A tryptophan on a short β-strand is the most distinctive residue of the site considered here, on a DUF4258 domain-containing protein from Brevundimonas sp. An acidic loop leads into that strand, and helices supply most of the remaining surface. The binder is a nanobody, numbered sequentially along its chain rather than by an antibody convention. Every structure and every verdict on binding below comes from computation, not experiment.

Target sequence: MARGQGPWTPAQATQHINSCAKRDDLQLSWTHHATERMRERGLVMSDLLYLLKTGFVHDEAEASTREGFFKYRVEGTTPNSNRRAVRVVVIPDPKSSGMKLVTIMWRDER

Starting nanobody: QVQLQESGGGLVQAGGSLRLSCAASGSIKGIKYMGWYRQAPGKQREFVAISLVTSDNYAGSVKGRFTISRDNAKNTVYLQMNSLEPEDTAVYYCNVGARDGEYWGQGTQVTVSA

A model of the two together, with the target as the first chain:
Amino acid sequence: MARGQGPWTPAQATQHINSCAKRDDLQLSWTHHATERMRERGLVMSDLLYLLKTGFVHDEAEASTREGFFKYRVEGTTPNSNRRAVRVVVIPDPKSSGMKLVTIMWRDER
Amino acid sequence: QVQLQESGGGLVQAGGSLRLSCAASGSIKGIKYMGWYRQAPGKQREFVAISLVTSDNYAGSVKGRFTISRDNAKNTVYLQMNSLEPEDTAVYYCNVGARDGEYWGQGTQVTVSA
């Protein structure tokens, strides 16, 4: 059964994002904004991939600017986060292993 | 145990091209990604490009000018850099993620003169 388009519950989003991140055919894209945010925080690709594989979605989905696509906040610590929790905002593709990274931040920034 | 050998850096005039190579050797198992970062003097290291198994991604500042490619038989990643600008001047680092860990090269200098 194909996974629904969303919005997913936090538990469903966590499972989808973690499983996609573990696949050898994972497809990632990201905005220029997201790359700047990673650089500012000293985070590299291994941190992002670790967070996507092991992190958790705790919040409800938010609408994105694309109809039928939703943003999810994935949170956790990463190898280079120095035990500080990281939050990444992603828009998964419900029909593939693809994900778009919107931004990344420290969880406690707000 | 695992060694990353970068090559292809150097001095080039603005508008020119360079091709970087990074070969991974030793007891490397299950390469998941290969990519490039760069660091200019006084700046933090920044992402340039990454090659996953089925997809490639680029920093916005290099998209359309740089092309990443892999030769999986040789465990080698390449970065073709065209239309180089003085702002591309940096030490370029190879980065490899495998089942057994993450590896970084020692870096190769790219200098783009006006």

In the starting model, the nanobody's framework meets the target through Phe47 against Trp30 and Thr35, Glu46 against Arg39, and Tyr37 and Trp104 against Val44. CDR2 lies along the strand, while CDR1 and CDR3 face the helical stretch from Met45 to Lys53. Each round edits the nanobody's parent sequence, meaning the best design so far, and is judged against it.

## Round 1: Position 102

Glu102→Asp shortens a CDR3 side chain that touches and hydrogen-bonds to the target's Ser46. Predicted binding deteriorates relative to the parent sequence, which is retained. The variant has no reliable placement on the target. The charge is unchanged, so reach may matter in this setting, although no contacts are available to confirm it.

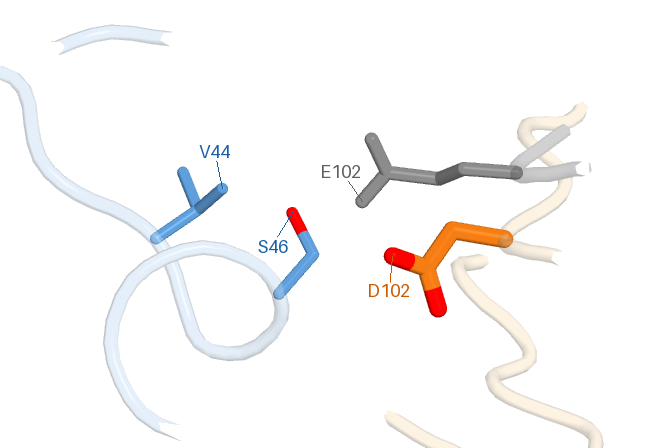
Glu102→Asp near the target's Val44 and Ser46, with the old side chain in gray, the new one in orange and target residues in blue. Each close-up shows one of several predicted models, with close polar atoms joined by dashes; the description keeps to bonds found in a majority of the models.

## Round 2: Positions 57 and 102

Asn57→Ser alters a CDR2 residue that rests on the target's Trp30 and hydrogen-bonds to its Leu28 backbone, while Glu102→Gln neutralizes the partner of target Ser46. The computed consequence for complex formation is a loss, and neither edit is kept. The model settles on no trustworthy arrangement, so a smaller side chain on the strand and a missing charge both remain possible causes.

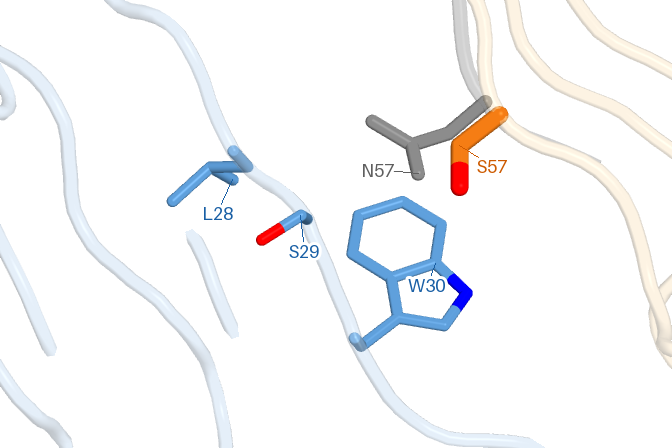
Asn57→Ser beside the target's Leu28, Ser29 and Trp30.

## Round 3: Positions 32, 55 and 57

Lys32→Trp removes a CDR1 charge close to the target's similarly charged Lys53. Ser55→Thr changes a residue that grazes target Gln27 and Leu28, and Asn57→Gly removes the side chain lying on target Trp30. After these edits, the predicted affinity is lower, and the parent sequence stands. The complex cannot be modelled with confidence. Any relief of repulsion may be outweighed by added bulk or lost strand contact.

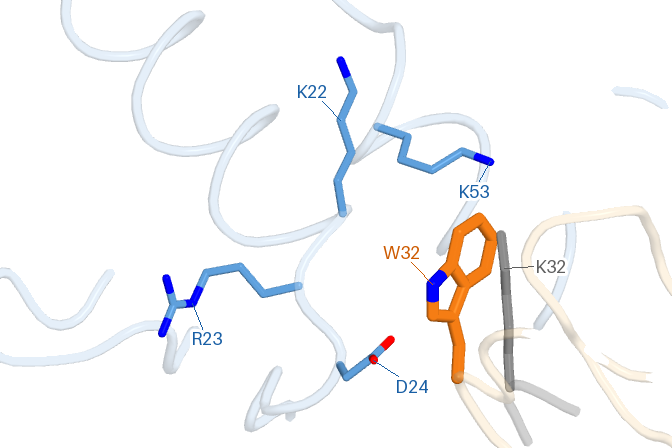
Lys32→Trp near the target's Lys22, Arg23, Asp24 and Lys53.

## Round 4: Position 53

Val53→Thr adds a hydroxyl to a CDR2 residue that only brushes the target's Asp24. With this edit, the nanobody is expected to bind about as before, and the parent sequence stays. The threonine lies against Asp24 and hydrogen-bonds to its backbone. Such a bond may do little more than replace one to water.

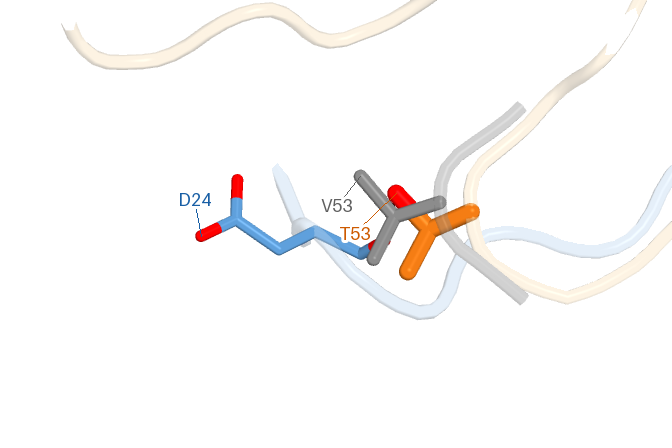
Val53→Thr next to the target's Asp24.

## Round 5: Position 57

Asn57→Asp turns the amide that meets the target's Leu28 backbone and Trp30 into a carboxylate. Modelled binding falls below that of the parent sequence, and the edit is dropped. No dependable pose emerges. Aspartate has the same shape but cannot donate a hydrogen bond, and its charge is probably costly to bury against the strand.

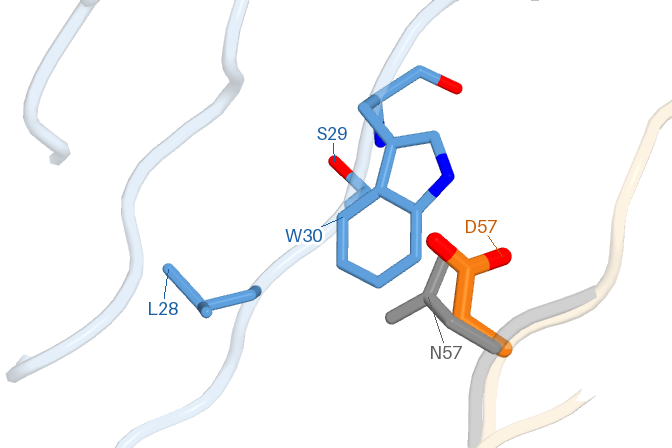
Asn57→Asp, overlaid on the parent's pose, with the target's Leu28, Ser29 and Trp30.

## Round 6: Positions 55 and 58

Ser55→Tyr places a ring where serine skims the target's Gln27 and Leu28, and Tyr58→His changes a CDR2 residue without any lasting target contact. For complex formation, the pair amounts to a predicted loss, and it is discarded. The docking is uncertain. Crowding at the strand is plausible, but this round cannot separate the edits.

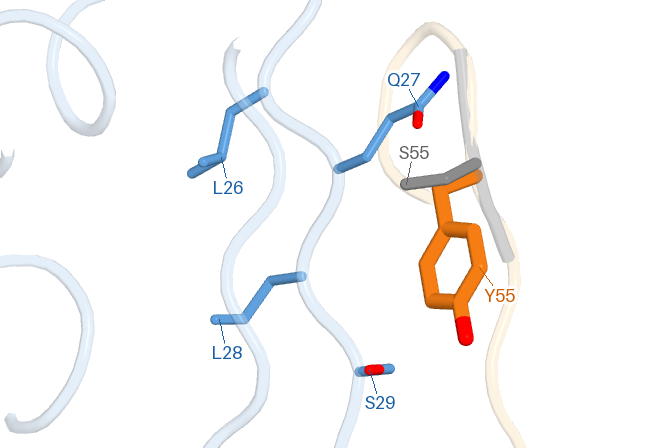
Ser55→Tyr along the target's Leu26 to Ser29.

## Round 7: Positions 54, 55 and 57

Thr54→Tyr and Ser55→Asn enlarge residues that lightly touch the target between Asp25 and Leu28, and Asn57→Asp again changes the contact with its Leu28 and Trp30. Afterwards the computed affinity is lower, so the parent sequence remains. No convincing complex forms in the model. The aspartate is unfavorable alone, which leaves the other edits' effects unknown.

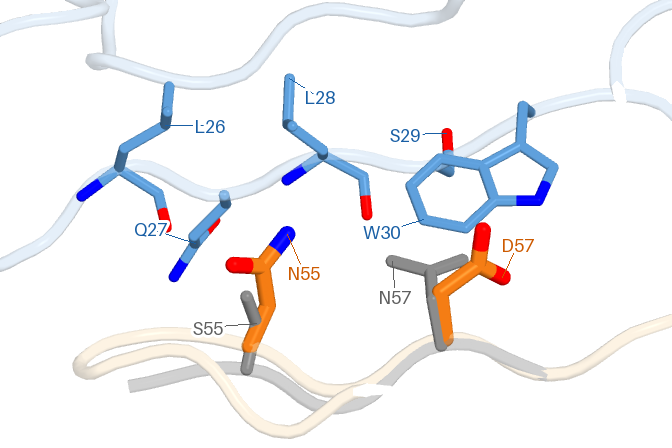
Asn57→Asp and Ser55→Asn, overlaid on the parent's pose, with the target's Leu26 to Trp30.

## Round 8: Position 53

Val53→Gly removes the side chain at the fringe of the target's Asp24. The resulting nanobody is predicted to bind about as tightly as the parent sequence, which it does not replace. Glycine makes no persistent contact, suggesting that valine contributes little here.

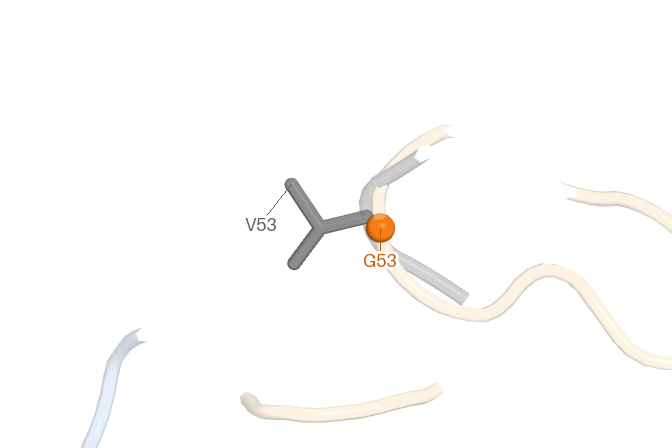
Val53→Gly, with the earlier binder overlaid on the new pose and no target residue near enough to draw.

## Round 9: Position 102

Glu102→Leu replaces the hydrogen-bonding partner of the target's Ser46 with a hydrocarbon. Binding is predicted to weaken, and the parent sequence is kept. The variant cannot be placed reliably. Leucine offers neither charge nor a hydrogen-bond acceptor, probably a poor match for the serine hydroxyl.

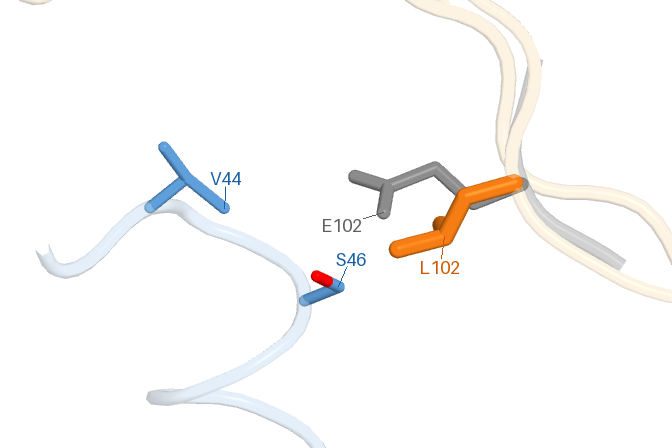
Glu102→Leu, overlaid on the parent's pose, near the target's Val44 and Ser46.

## Round 10: Position 55

Ser55→Tyr now appears alone, at the residue just touching the target's Gln27 and Leu28. Its modelled effect on complex formation is a loss, and it is set aside. The pose is again uncertain. Tyrosine could therefore account for round 6 by itself, perhaps because a ring does not fit so close to the strand.

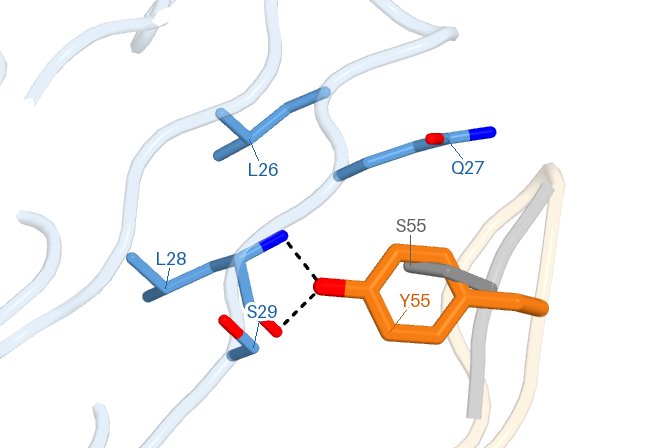
Ser55→Tyr beside the target's Leu26, Gln27, Leu28 and Ser29.

## Round 11: Positions 54 and 57

Thr54→Ser trims a residue in glancing contact with the target's Asp25, Leu26 and Gln27. Asn57→Met replaces the amide that bonds to the target's Leu28 backbone and touches Trp30. After these edits, the predicted affinity is higher, and the variant becomes the parent sequence.

Ser54 settles against target Gln27, while Met57 gives up the hydrogen bond and spreads across target Leu28, Ser29 and Trp30. A flexible nonpolar chain plausibly suits the leucine and the indole ring, though the credit belongs to the pair.

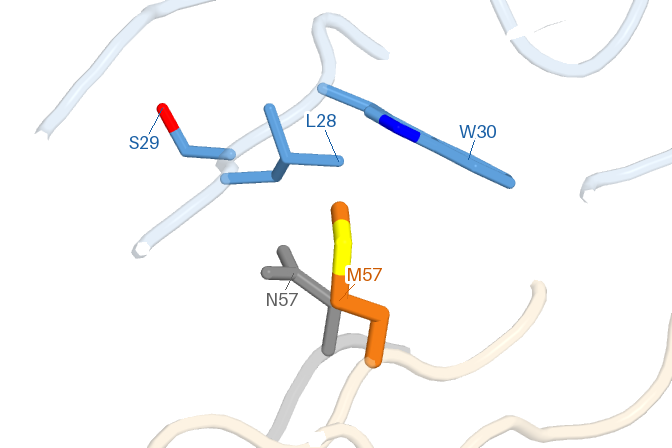
Asn57→Met with the target's Leu28, Ser29 and Trp30.

## Round 12: Position 53

Val53→Lys puts a long, positive side chain where valine scarcely reaches the target's Asp24. The nanobody is now expected to bind more tightly, and the edit is carried forward. The lysine lies against Asp24 and forms a salt bridge with it. Since threonine and glycine make little difference, complementary charge is the likely benefit.

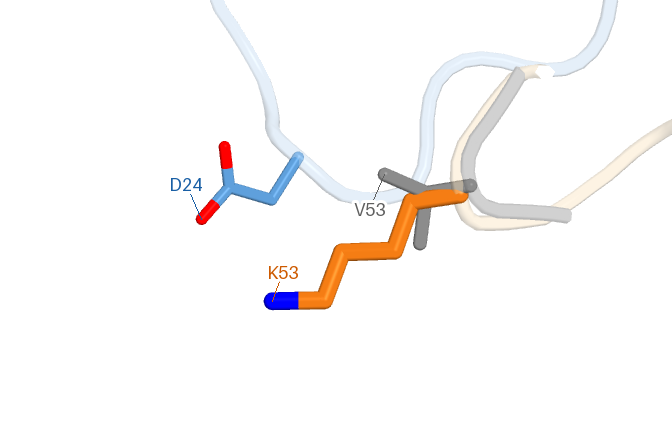
Val53→Lys next to the target's Asp24.

## Round 13: Positions 28 and 57

Ile28→Thr changes a CDR1 residue with no stable target contact, and Met57→Lys puts a charge on the side chain covering the target's Leu28 and Trp30. Predicted binding deteriorates sharply, and the parent sequence is retained.

Thr28 still makes no steady contact, while Lys57 touches target Trp30 and hydrogen-bonds to the target's Leu28 backbone. Nearby contacts shift: the nanobody's Ile50 gains packing on Trp30 and its Ser54 a bond to the Leu26 backbone, but its Leu52 and Ser55 lose their hold on Leu28, and its Tyr33 leaves Met45. A charge on this nonpolar patch is the likelier cause, though it is not tested alone.

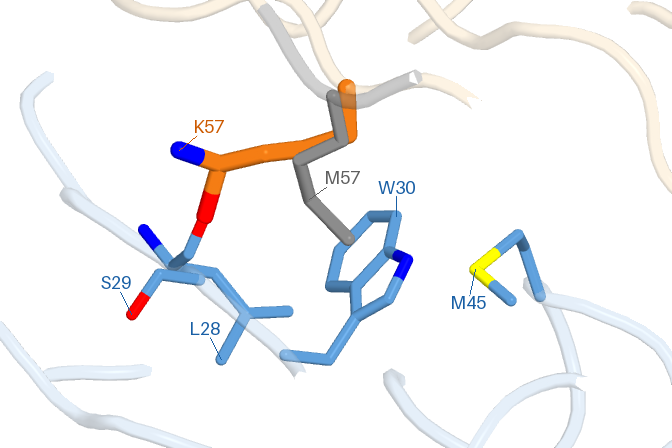
Met57→Lys among the target's Leu28, Ser29, Trp30 and Met45.

## Round 14: Position 32

Lys32→Arg preserves the positive charge that CDR1 holds near the target's Lys53. The computed result for complex formation is a gain, and the variant becomes the parent sequence. Arg32 remains near that like charge but hydrogen-bonds to the backbone of target Ala21 and Arg23. Its broad guanidinium group may engage those carbonyls more readily than lysine does.

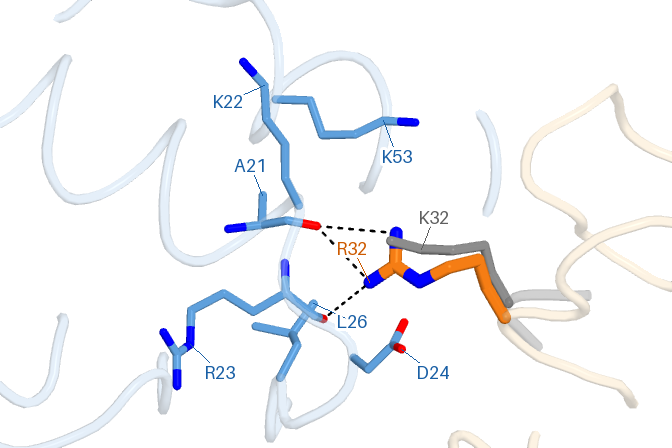
Lys32→Arg near the target's Ala21, Arg23 and Lys53.

## Round 15: Positions 33, 54 and 102

Tyr33→Phe removes the hydroxyl from a CDR1 ring that contacts the target's Met45 and Leu49 and bonds to its Ser46 backbone. Ser54→Ala changes a residue lying on target Asp25 and Gln27, and Glu102→Asp shortens the partner of target Ser46. After all three, the modelled affinity is higher, and they pass into the parent sequence.

Phe33 sits against the target's Met45, Ser46 and Leu49, a largely nonpolar surface suited to a plain ring. Ala54 keeps the Asp25 contact, and Asp102 keeps the hydrogen bond to Ser46. No single edit can be credited. Given round 1, the aspartate either depends on its new surroundings or has its cost covered by the other edits.

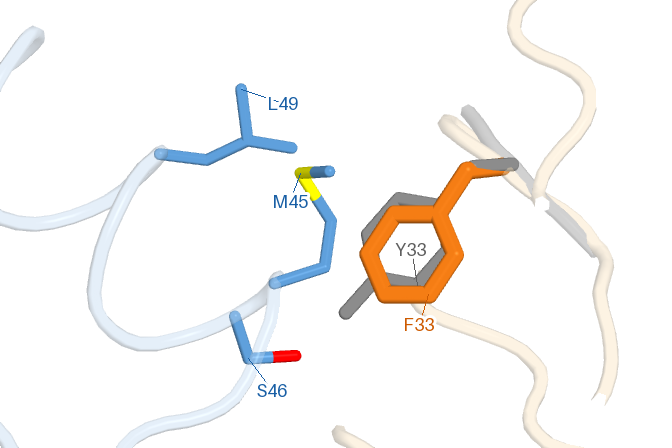
Tyr33→Phe with the target's Met45, Ser46 and Leu49.

## Round 16: Position 28

Ile28→Val shortens a CDR1 residue that has no regular contact with the target. With valine in place, the nanobody is predicted to bind much as before, and the parent sequence is unchanged. Valine likewise stays clear of the target, which probably explains the indifference.

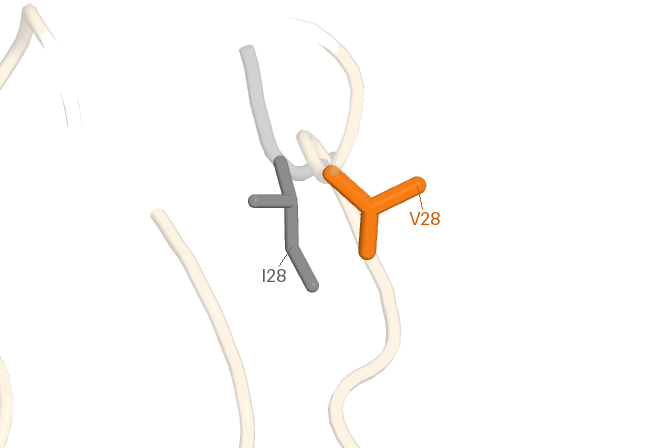
Ile28→Val, with no target residue close enough to show.

## Round 17: Positions 32, 50 and 102

Arg32→Trp replaces the residue bonded to the backbone of the target's Ala21 and Arg23. Ile50→Arg charges a CDR2 position resting on target Met45, and Asp102→Gln neutralizes the partner of target Ser46. Computed binding drops far below that of the parent sequence, and none is kept. No credible pose is found. Each edit plausibly disturbs a chemical match, but their shares cannot be distinguished.

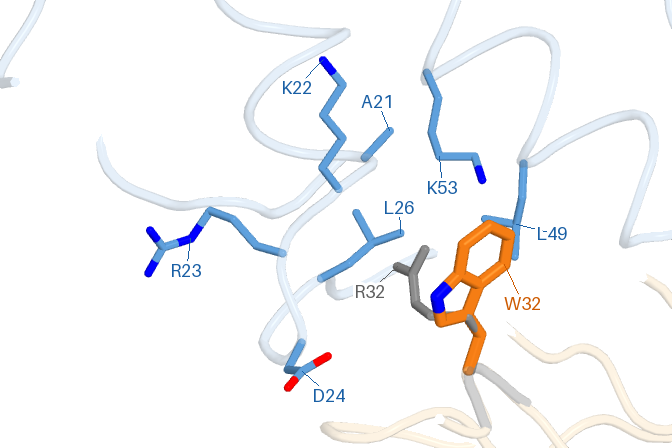
Arg32→Trp, overlaid on the parent's pose, near the target's Ala21, Arg23, Leu49 and Lys53.

## Round 18: Position 102

Asp102→Gln is made alone, at the residue that touches and hydrogen-bonds to the target's Ser46. The predicted consequence for complex formation is a large loss, so aspartate stays. Glutamine preserves those contacts, although the nanobody's Arg32 loses its bond to the target's Arg23 backbone. The contacts hardly explain so large an effect, which suggests that the negative charge itself matters.

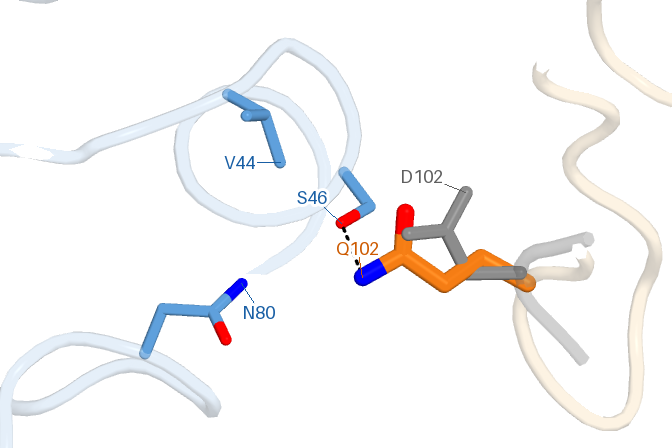
Asp102→Gln near the target's Val44, Ser46 and Asn80.

## Round 19: Positions 32, 97 and 99

Arg32→Lys reverts the residue bonded to the backbone of the target's Ala21 and Arg23. In CDR3, Gly97→Glu adds a side chain at the edge of target Ser46, and Arg99→Asp reverses a charge that forms a salt bridge with target Asp24 and bonds to the Lys22 backbone. After these edits, the expected affinity is much lower, and the parent sequence stands.

Lys32 keeps the backbone bonds, so they are not unique to arginine, and Glu97 gains a salt bridge with the target's Lys53. However, Asp99 loses steady contact, and the nanobody's Met57 comes off target Met45. Turning an acid toward the acidic loop is a likely cost, though no variant isolates it.

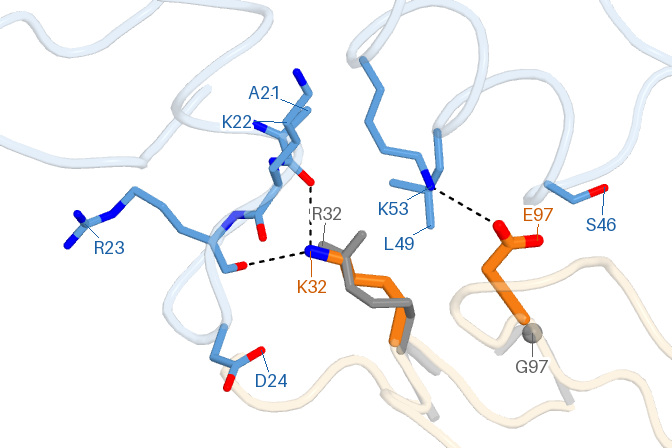
Arg32→Lys and Gly97→Glu with the target's Ala21, Arg23, Ser46 and Lys53.

## What the target favors

The best design is that of round 15, carrying Lys32→Arg, Tyr33→Phe, Val53→Lys, Thr54→Ala, Asn57→Met and Glu102→Asp. It has a confidently modelled interface and is predicted to bind far better than the starting nanobody.

Final sequence: QVQLQESGGGLVQAGGSLRLSCAASGSIKGIRFMGWYRQAPGKQREFVAISLKASDMYAGSVKGRFTISRDNAKNTVYLQMNSLEPEDTAVYYCNVGARDGDYWGQGTQVTVSA

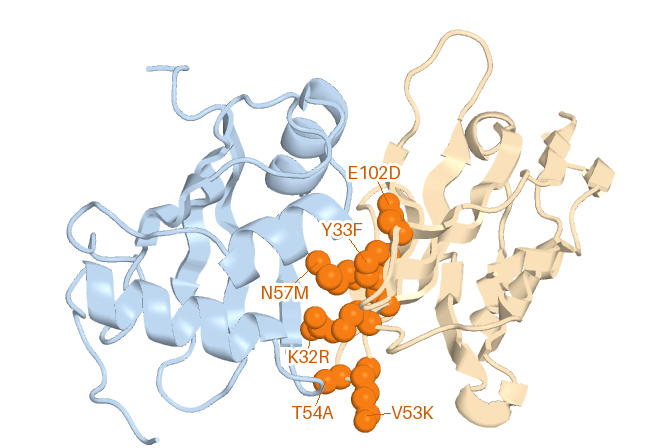
The final complex, with the target in pale blue, the nanobody in pale orange and side chains that differ from the start as orange spheres.

The predictions favor nonpolar cover over the target's Leu28, Trp30, Met45 and Leu49, supplied by the nanobody's Met57, Phe33, Phe47 and Ile50. The unedited framework also keeps Tyr37 and Trp104 on target Val44, and Gln44 and Glu46 at target Arg39.

Along the target's Ala21 to Asp24, the models favor positive side chains. The nanobody's Arg32 bonds to the backbone, its Arg99 holds the salt bridge to Asp24 in the final model, and its Lys53 lies against that same aspartate. Facing target Ser46, they prefer an acid at nanobody position 102, with the better length apparently depending on context. Small residues at nanobody positions 54 and 55 fit beside the loop and strand.

The same predictions argue against tyrosine at nanobody position 55, a charge at 57 and a neutral residue at 102. Less certainly, because these edits appear only in combination, they also disfavor tryptophan at 32, arginine at 50 and an acid at 99.